# Reading a minibinder's interface with a VRR-NUC domain protein

The target is a VRR-NUC domain-containing protein from the Terrabacteria group: MREKSIEQKFVHSVKAAGGIAPKLVSPGFDGMPDRMVLMPEGRIAFVEVKAPGEKPRPLQLARHRLLRRLGFRVYVLDSGKQITRIIDEIGGDAE

The starting design is a minibinder of 71 residues: FEPDERLFSPEERAAFRKWSRDMVELSREKRRAARRDPEGYARLVRDFFDRNDLTLTDEESQEFLRGLKAQ

Predicted complex (target, then binder):
């Protein structure tokens, strides 16, 4: 699955879970994740979308580390198989 | 890696500091407050995007409000 198709499926799945995943266009700094994820109850996370097998660039990894130090979840999404798990983790899925 | 000088220009550091402060404050909004005032929380999210020159479409804002109300 191409990167764009993985991203589109993720965005649709976030909406189905009651959230949104707007593009994170940040003119003030480079290397930020592709999407900010907003879920109900004030849950916020970030998702970097990659083609299968691609890795984040060093600058992207540095940005992810900063976001994680602020207390935010940051995911690298490179397979459609990850989508359900990522959304459940962000949403705090309690059985 | 060092997050300050090698990873950010002075302008990037200022923008990131502002953005991250606003992000932390937005994420600290109480879960009860979001449930008790979904329209108010949706406005705070829209305001966050506007203040940080980020794009949030009207459709995305309405979708989020629907999700908040569907709790």
């Amino acid at each position: 699955m191409r990167e764009k198709s993985i991203e589109q499926k993720f965005v649709h799945s976030v909406k189905a879970a009651g959230g949104i995943a707007p593009k994170l266009v940040s003119p003030g700094f480079d290397g930020m994740p592709d999407r900010m994820v907003l879920m109900p109850e004030g849950r916020i996370a970030f998702v970097e979308v990659k083609a299968p097998g691609e890795k984040p660039r060093p600058l992207q990894l540095a940005r992810h580390r900063l976001l994680r130090r602020l207390g935010f979840r940051v995911y690298v999404l490179d397979s459609g198989k990850q989508i359900t798990r990522i959304i459940d983790e962000i949403g705090g899925d309690a059985e | 890696f060092e997050p300050d000088e090698r990873l950010f220009s002075p302008e990037e550091r200022a923008a990131f500091r502002k953005w991250s402060r606003d992000m932390v404050e937005l994420s600290r909004e109480k879960r009860r407050a979001a449930r008790r005032d979904p329209e108010g929380y949706a406005r705070l999210v829209r305001d966050f995007f506007d203040r940080n020159d980020l794009t949030l479409t009207d459709e995305e804002s309405q979708e989020f409000l629907r999700g908040l109300k569907a709790q």

The site spans a helical stretch of the target carrying L66, L67 and L70, strands carrying M36, L38, I44 and F46, and loops that contribute P22, F29, P40 and F72. Charged target residues such as K15, E41, R63 and R69 accompany this largely hydrophobic surface.

None of these binders has been made or tested, so all structures and binding effects here are predictions. Each trial changes the baseline, meaning the best design so far, and is compared with it.

## 1. What does F16L do in the binder's second helix?

Predicted binding is weaker. The binder's F16 lies against target F29, L66 and L70, while the leucine variant cannot be placed reliably on the target. A smaller side chain might cover this patch less well, but without a trustworthy structure the cause stays open.

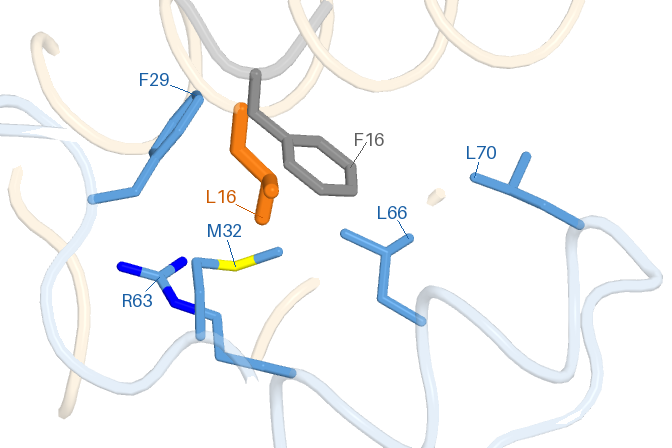
F16L near target F29, M32, R63, L66 and L70, with the old side chain in gray, the new one in orange and target residues in blue. Here and below, any dashes link polar atoms that lie close in one sampled model; only those that persist from model to model count as bonds in the text.

## 2. How does L56K fare in the loop before the fourth helix?

This change is expected to hurt. The binder's L56 rests on target P22, and the lysine variant has no dependable bound arrangement. Proline's nonpolar ring probably suits leucine better than a flexible, charged side chain.

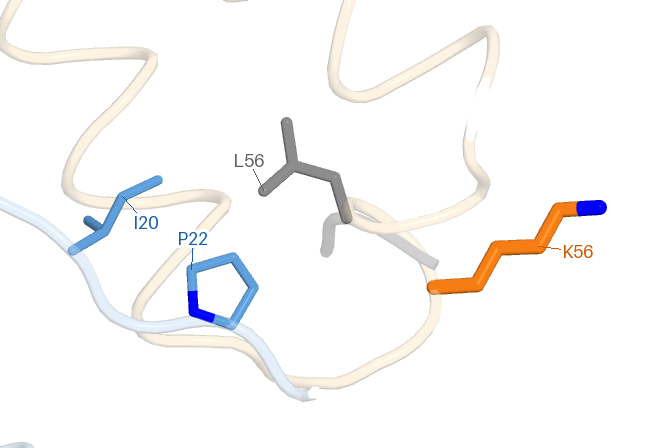
L56K laid onto the baseline's pose, beside target I20 and P22.

## 3. What happens with L68H in the fourth helix?

Predicted binding is much weaker. Leucine meets target P40 in the baseline, but the model cannot settle how the histidine variant docks. A rigid, polar ring may be an awkward neighbor for that proline.

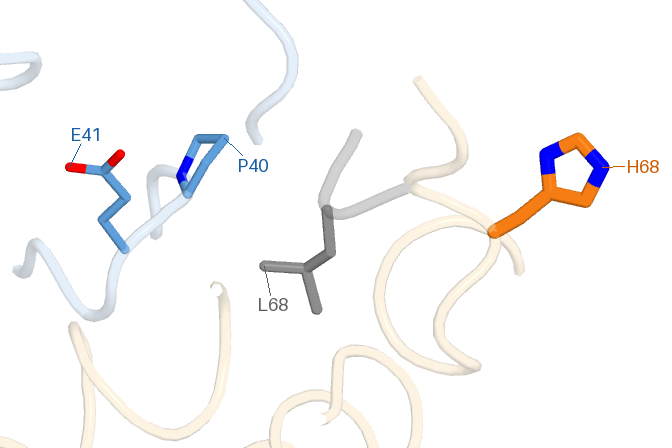
L68H overlaid on the baseline's pose, with target P40 and E41.

## 4. Does E60L, in the same helix, help or hurt?

It is expected to hurt a great deal. The binder's E60 lies against target P22, which might seem a natural partner for leucine, yet the variant's placement is uncertain. The contacts do not explain the loss.

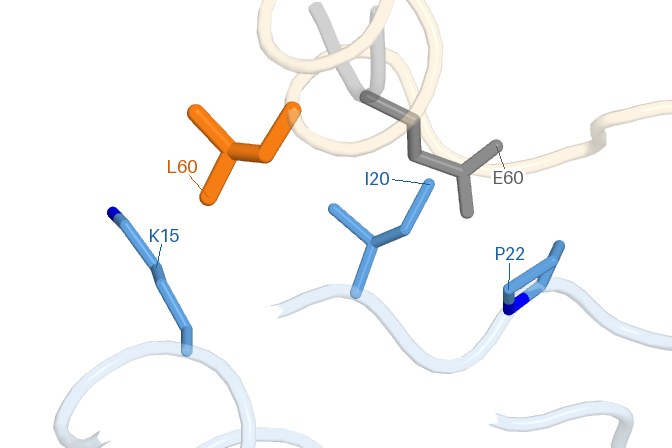
E60L with target K15, I20 and P22.

## 5. What comes of the loop change L54V?

The variant is expected to be a far weaker binder. The binder's L54 touches target L24, and no reliable complex emerges with valine. Being shorter and branched closer to the backbone, valine may fail to reach across or may reshape the loop.

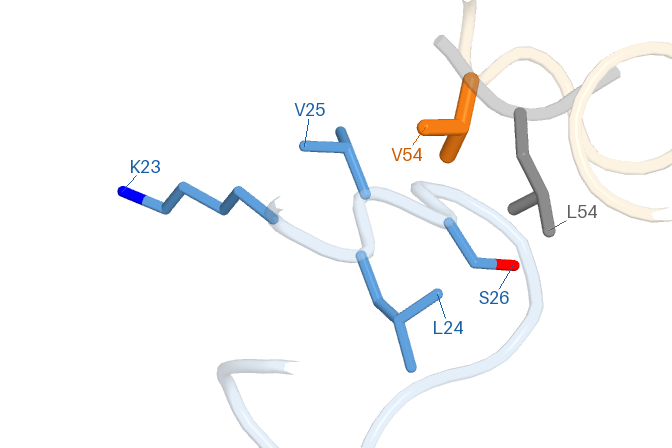
L54V beside target K23, L24, V25 and S26.

## 6. How does the second helix respond to F16P?

Predicted binding is about the same, and the baseline stays. Proline gives up phenylalanine's contacts with target F29, L66 and L70 and only grazes R63. The binder's F8 also loses target R63 and L66, and its E12 leaves target F29.

Proline usually disrupts helices, and these contacts do not explain why it is tolerated. The result also means that lost bulk alone cannot account for F16L.

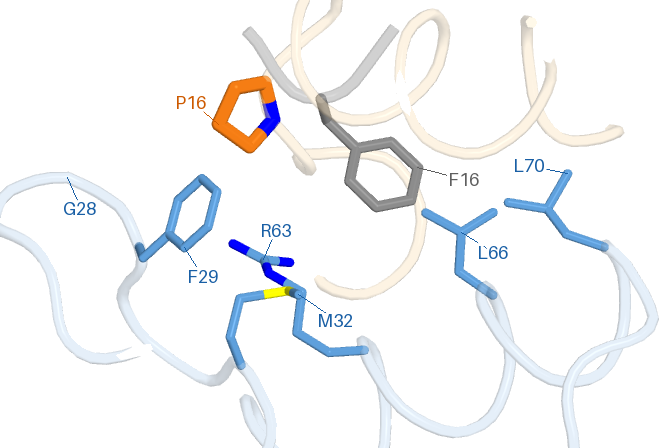
F16P among target G28, F29, M32, R63, L66 and L70.

## 7. What is the effect of F49M in the third helix?

Predicted binding becomes far weaker. The binder's F49 bridges target P22, in a loop, and the strand residues M36 and L38. The methionine variant has no clear docking position, perhaps because a flexible chain supports this junction less well than a broad, rigid ring.

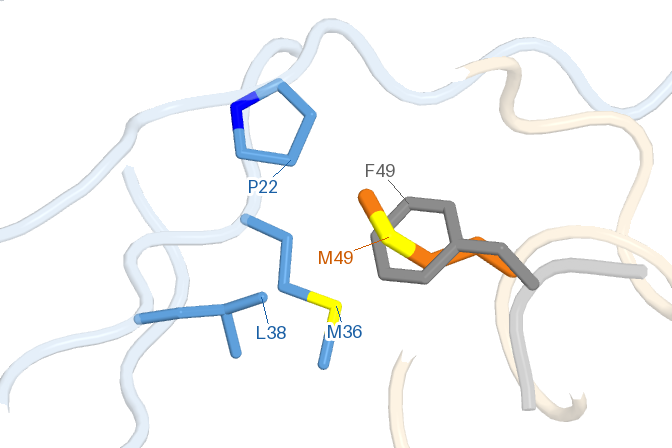
F49M with target P22, M36 and L38.

## 8. Where does Y41H, also in the third helix, lead?

It is expected to give a much weaker binder. Tyrosine lies over target G42, whereas the histidine variant's contacts cannot be assigned with confidence. Glycine leaves its backbone accessible to a flat ring, and the smaller histidine may cover it poorly.

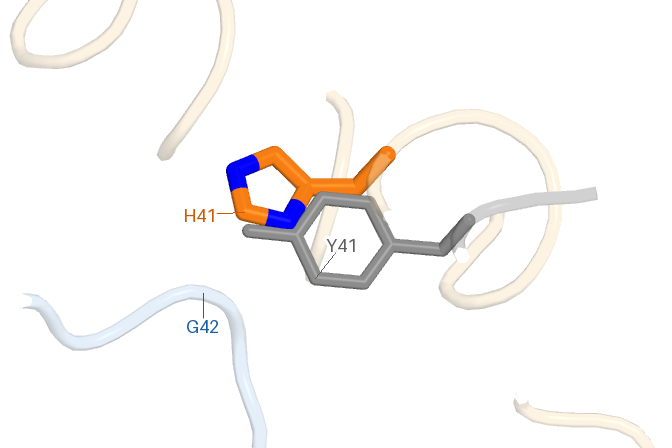
Y41H beside target G42.

## 9. What does W19F do in the second helix?

Predicted binding is stronger, and W19F enters the baseline. Phenylalanine keeps tryptophan's contacts with target F29, M32 and F46 but no longer reaches L67. Elsewhere, binder R31 gains a salt bridge to target E41 and binder L54 meets target S26, while binder E12 loses its salt bridge to target R63.

The smaller ring may sit more comfortably in this hydrophobic pocket, letting the surrounding interface adjust.

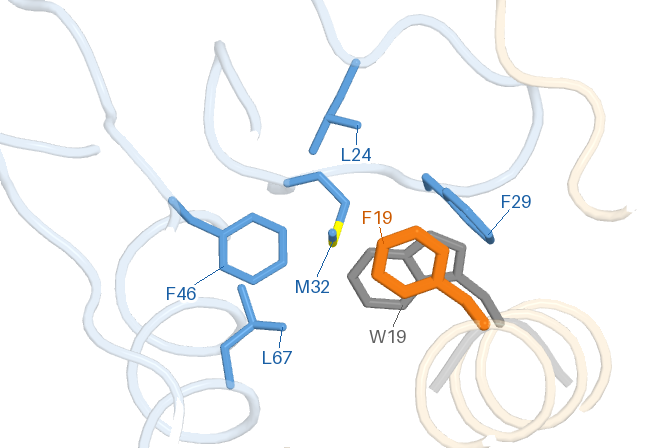
W19F among target L24, F29, M32, F46 and L67.

## 10. How does E2S fare near the binder's N terminus?

This change is expected to help, and it is carried forward. Glutamate's salt bridge to target R69 becomes a hydrogen bond from serine, and the bridge between binder R31 and target E41 disappears. Exposed salt bridges often contribute little because water competes for the charges, but the contacts give no clear reason for a gain.

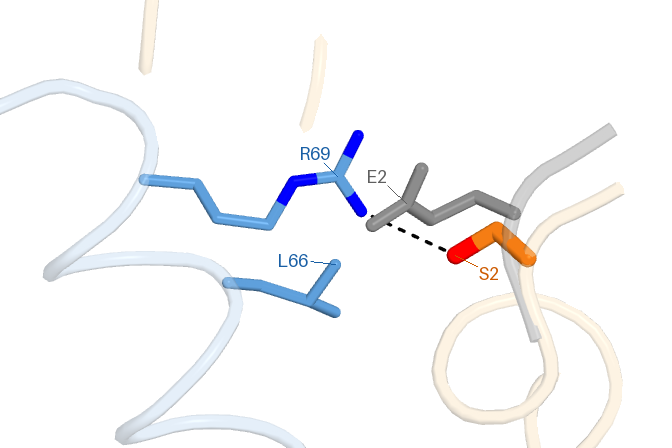
E2S with target L66 and R69.

## 11. What if F19W now restores the tryptophan?

The reversal is expected to hurt, so F19 stays. Tryptophan holds target M32 and F46 but trades F29 for L67. Binder D4, F16 and S20 gain contacts, while binder F8 loses target L59 and A62. Both comparisons at this position favor phenylalanine, suggesting that fit matters more here than ring area.

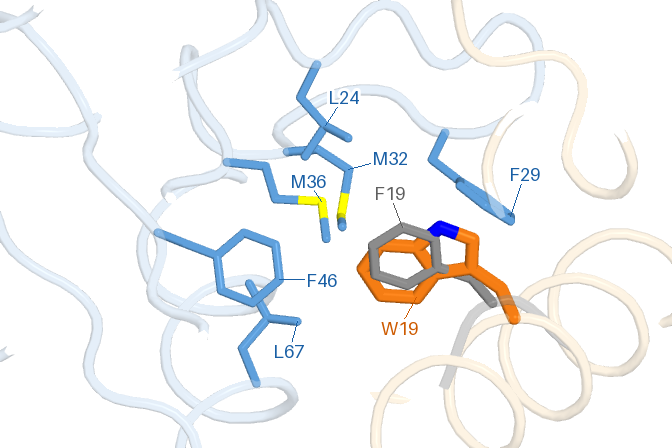
F19W among target L24, F29, M32, M36, F46 and L67.

## 12. What happens one helical turn along, with M23F?

Predicted binding is much weaker. Methionine reaches target M36, I44, F46 and F72, whereas phenylalanine keeps only I44 and F72. Binder F19 and R31 find new contacts, but binder F16, F64 and L68 lose target M32, M39 and P40, respectively. Such widespread shifts suggest that the bulky ring pushes the binder out of position.

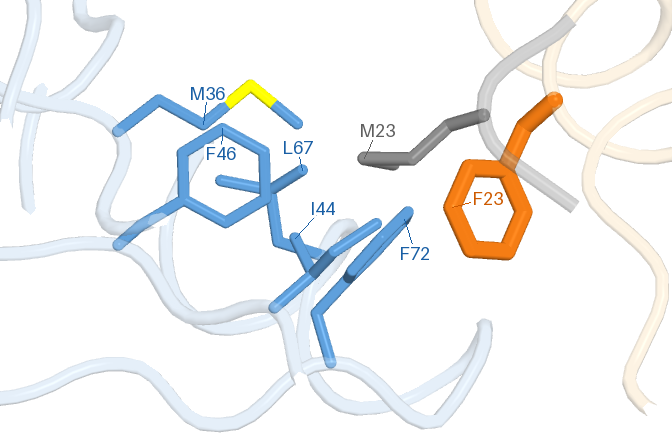
M23F with target M36, I44, F46, L67 and F72.

## 13. And what happens with M23L?

The variant is expected to be a stronger binder and becomes the baseline. Leucine retains target I44, F46 and F72 while giving up M36. Nearby, binder S20 and S27 meet target L70 and F72, and binder D4 forms a salt bridge with target R69, though binder F8 and F16 shed some contacts.

Leucine may offer a useful compromise, being less flexible than methionine and less bulky than phenylalanine.

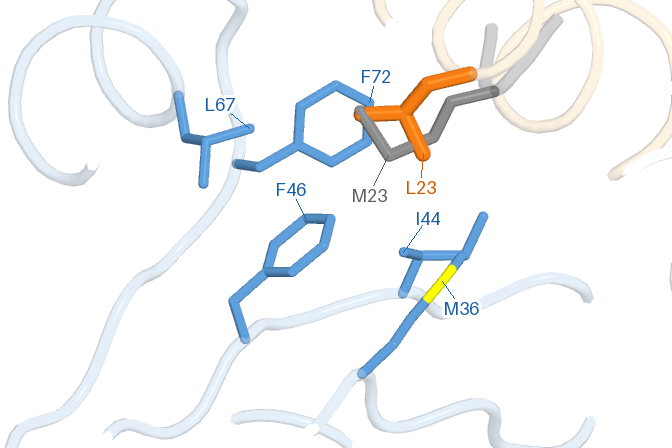
M23L with target M36, I44, F46, L67 and F72.

## 14. How does the fourth helix respond to L68S?

Predicted binding is essentially unchanged, so L68 remains. Serine only brushes target G18 and P40, where leucine rests against P40. That contact therefore looks dispensable in this baseline. The earlier L68H result may reflect a problem with histidine itself, although it comes from a different baseline.

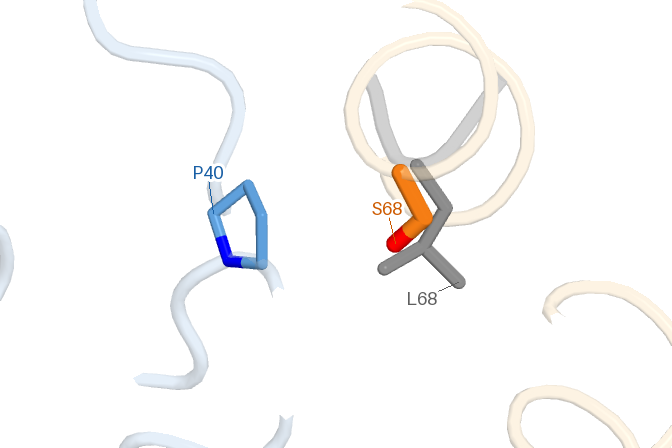
L68S beside target P40.

## 15. Does K30A, in the second helix, help or hurt?

It is expected to help and joins the baseline. Lysine has no consistent partner on the target, and alanine only skims target G42. Binder Y41 gains a hydrogen bond to the backbone of target M39, while binder L23, F49 and D53 lose contacts with target I44, L38 and S26, respectively.

The benefit is probably indirect: removing a long, charged chain may let this part of the binder settle closer.

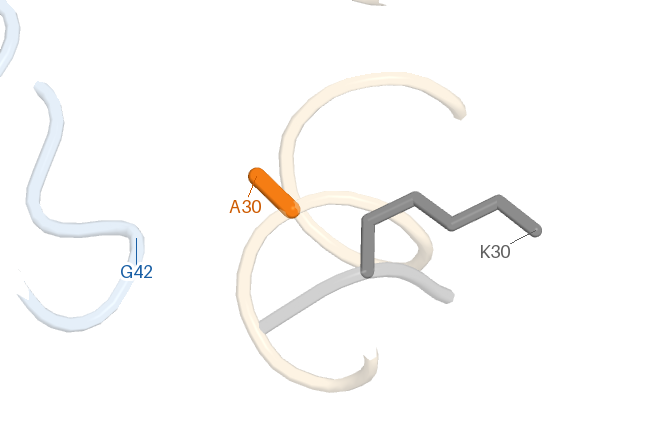
K30A beside target G42.

## 16. What is the effect of F64W in the fourth helix?

The variant is expected to be a weaker binder. Tryptophan keeps phenylalanine's contacts with target G19, I20 and L38 and adds a hydrogen bond to the G18 backbone. However, binder E60 leaves target P22. Accommodating the larger ring may cost more than the new bond returns.

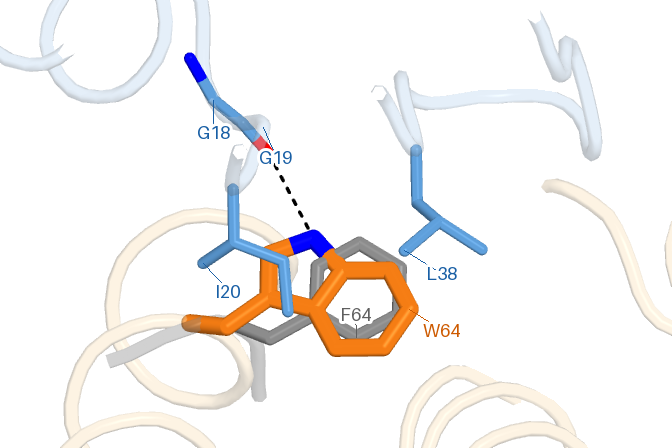
F64W with target G18, G19, I20 and L38.

## 17. How does F64Y compare?

Predicted binding holds about level, and F64 stays. Tyrosine keeps target I20 and L38, exchanges G19 for M39, and forms a hydrogen bond to the M39 backbone. Binder Y41 loses its own bond to that backbone. With binder L23, A30 and F49 gaining contacts as binder R31 and V45 lose them, the effects may simply cancel.

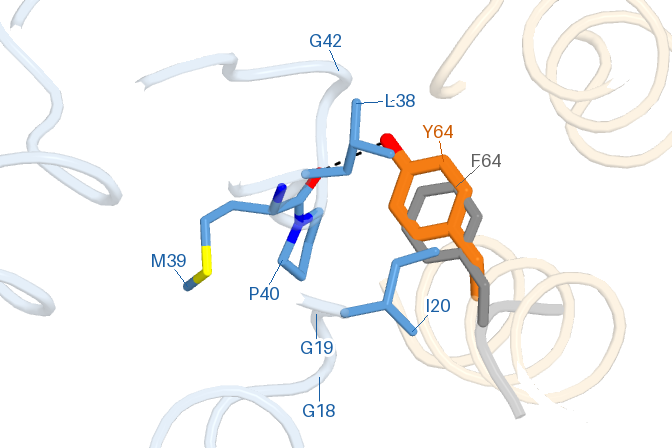
F64Y among target G18, G19, I20, L38, M39, P40 and G42.

## What this target wants from a binder

The best design overall carries E2S+W19F+M23L+K30A: FSPDERLFSPEERAAFRKFSRDLVELSREARRAARRDPEGYARLVRDFFDRNDLTLTDEESQEFLRGLKAQ

Its predicted binding is much stronger than that of the starting design, and its interface is modelled with confidence.

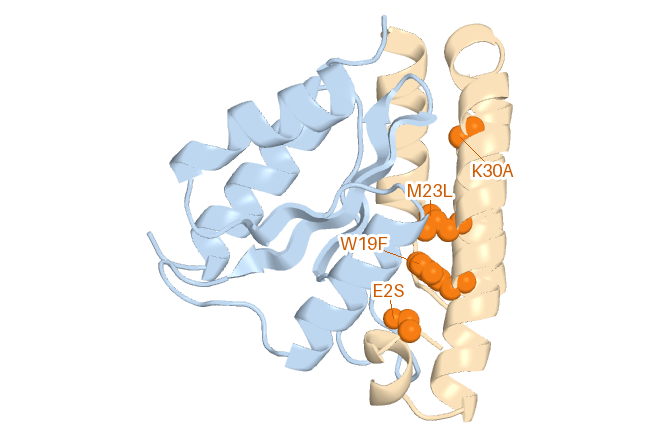
The whole final complex, with the target in pale blue, the binder in pale orange and the side chains changed by E2S+W19F+M23L+K30A as orange spheres.

The predictions favor carefully sized hydrophobic side chains on the binder's second helix. Phenylalanine at 19 suits target F29, M32 and F46, and leucine at 23 suits target F46 and F72. Toward the edges, they favor small binder residues, serine at 2 and alanine at 30, over the original charged ones.

They also favor keeping binder Y41 over target G42, binder F49 against target P22 and M36, and binder L54 on target L24. Binder L56 and E60 are best retained around target P22, while either phenylalanine or tyrosine at 64 serves target I20 and L38.

The changes to avoid, by these predictions, include oversized rings at binder positions 19, 23 and 64, along with Y41H, F49M, L54V, L56K and E60L. Positions 16 and 68 follow no simple size rule: F16P and L68S appear tolerated, yet F16L and L68H are expected to hurt.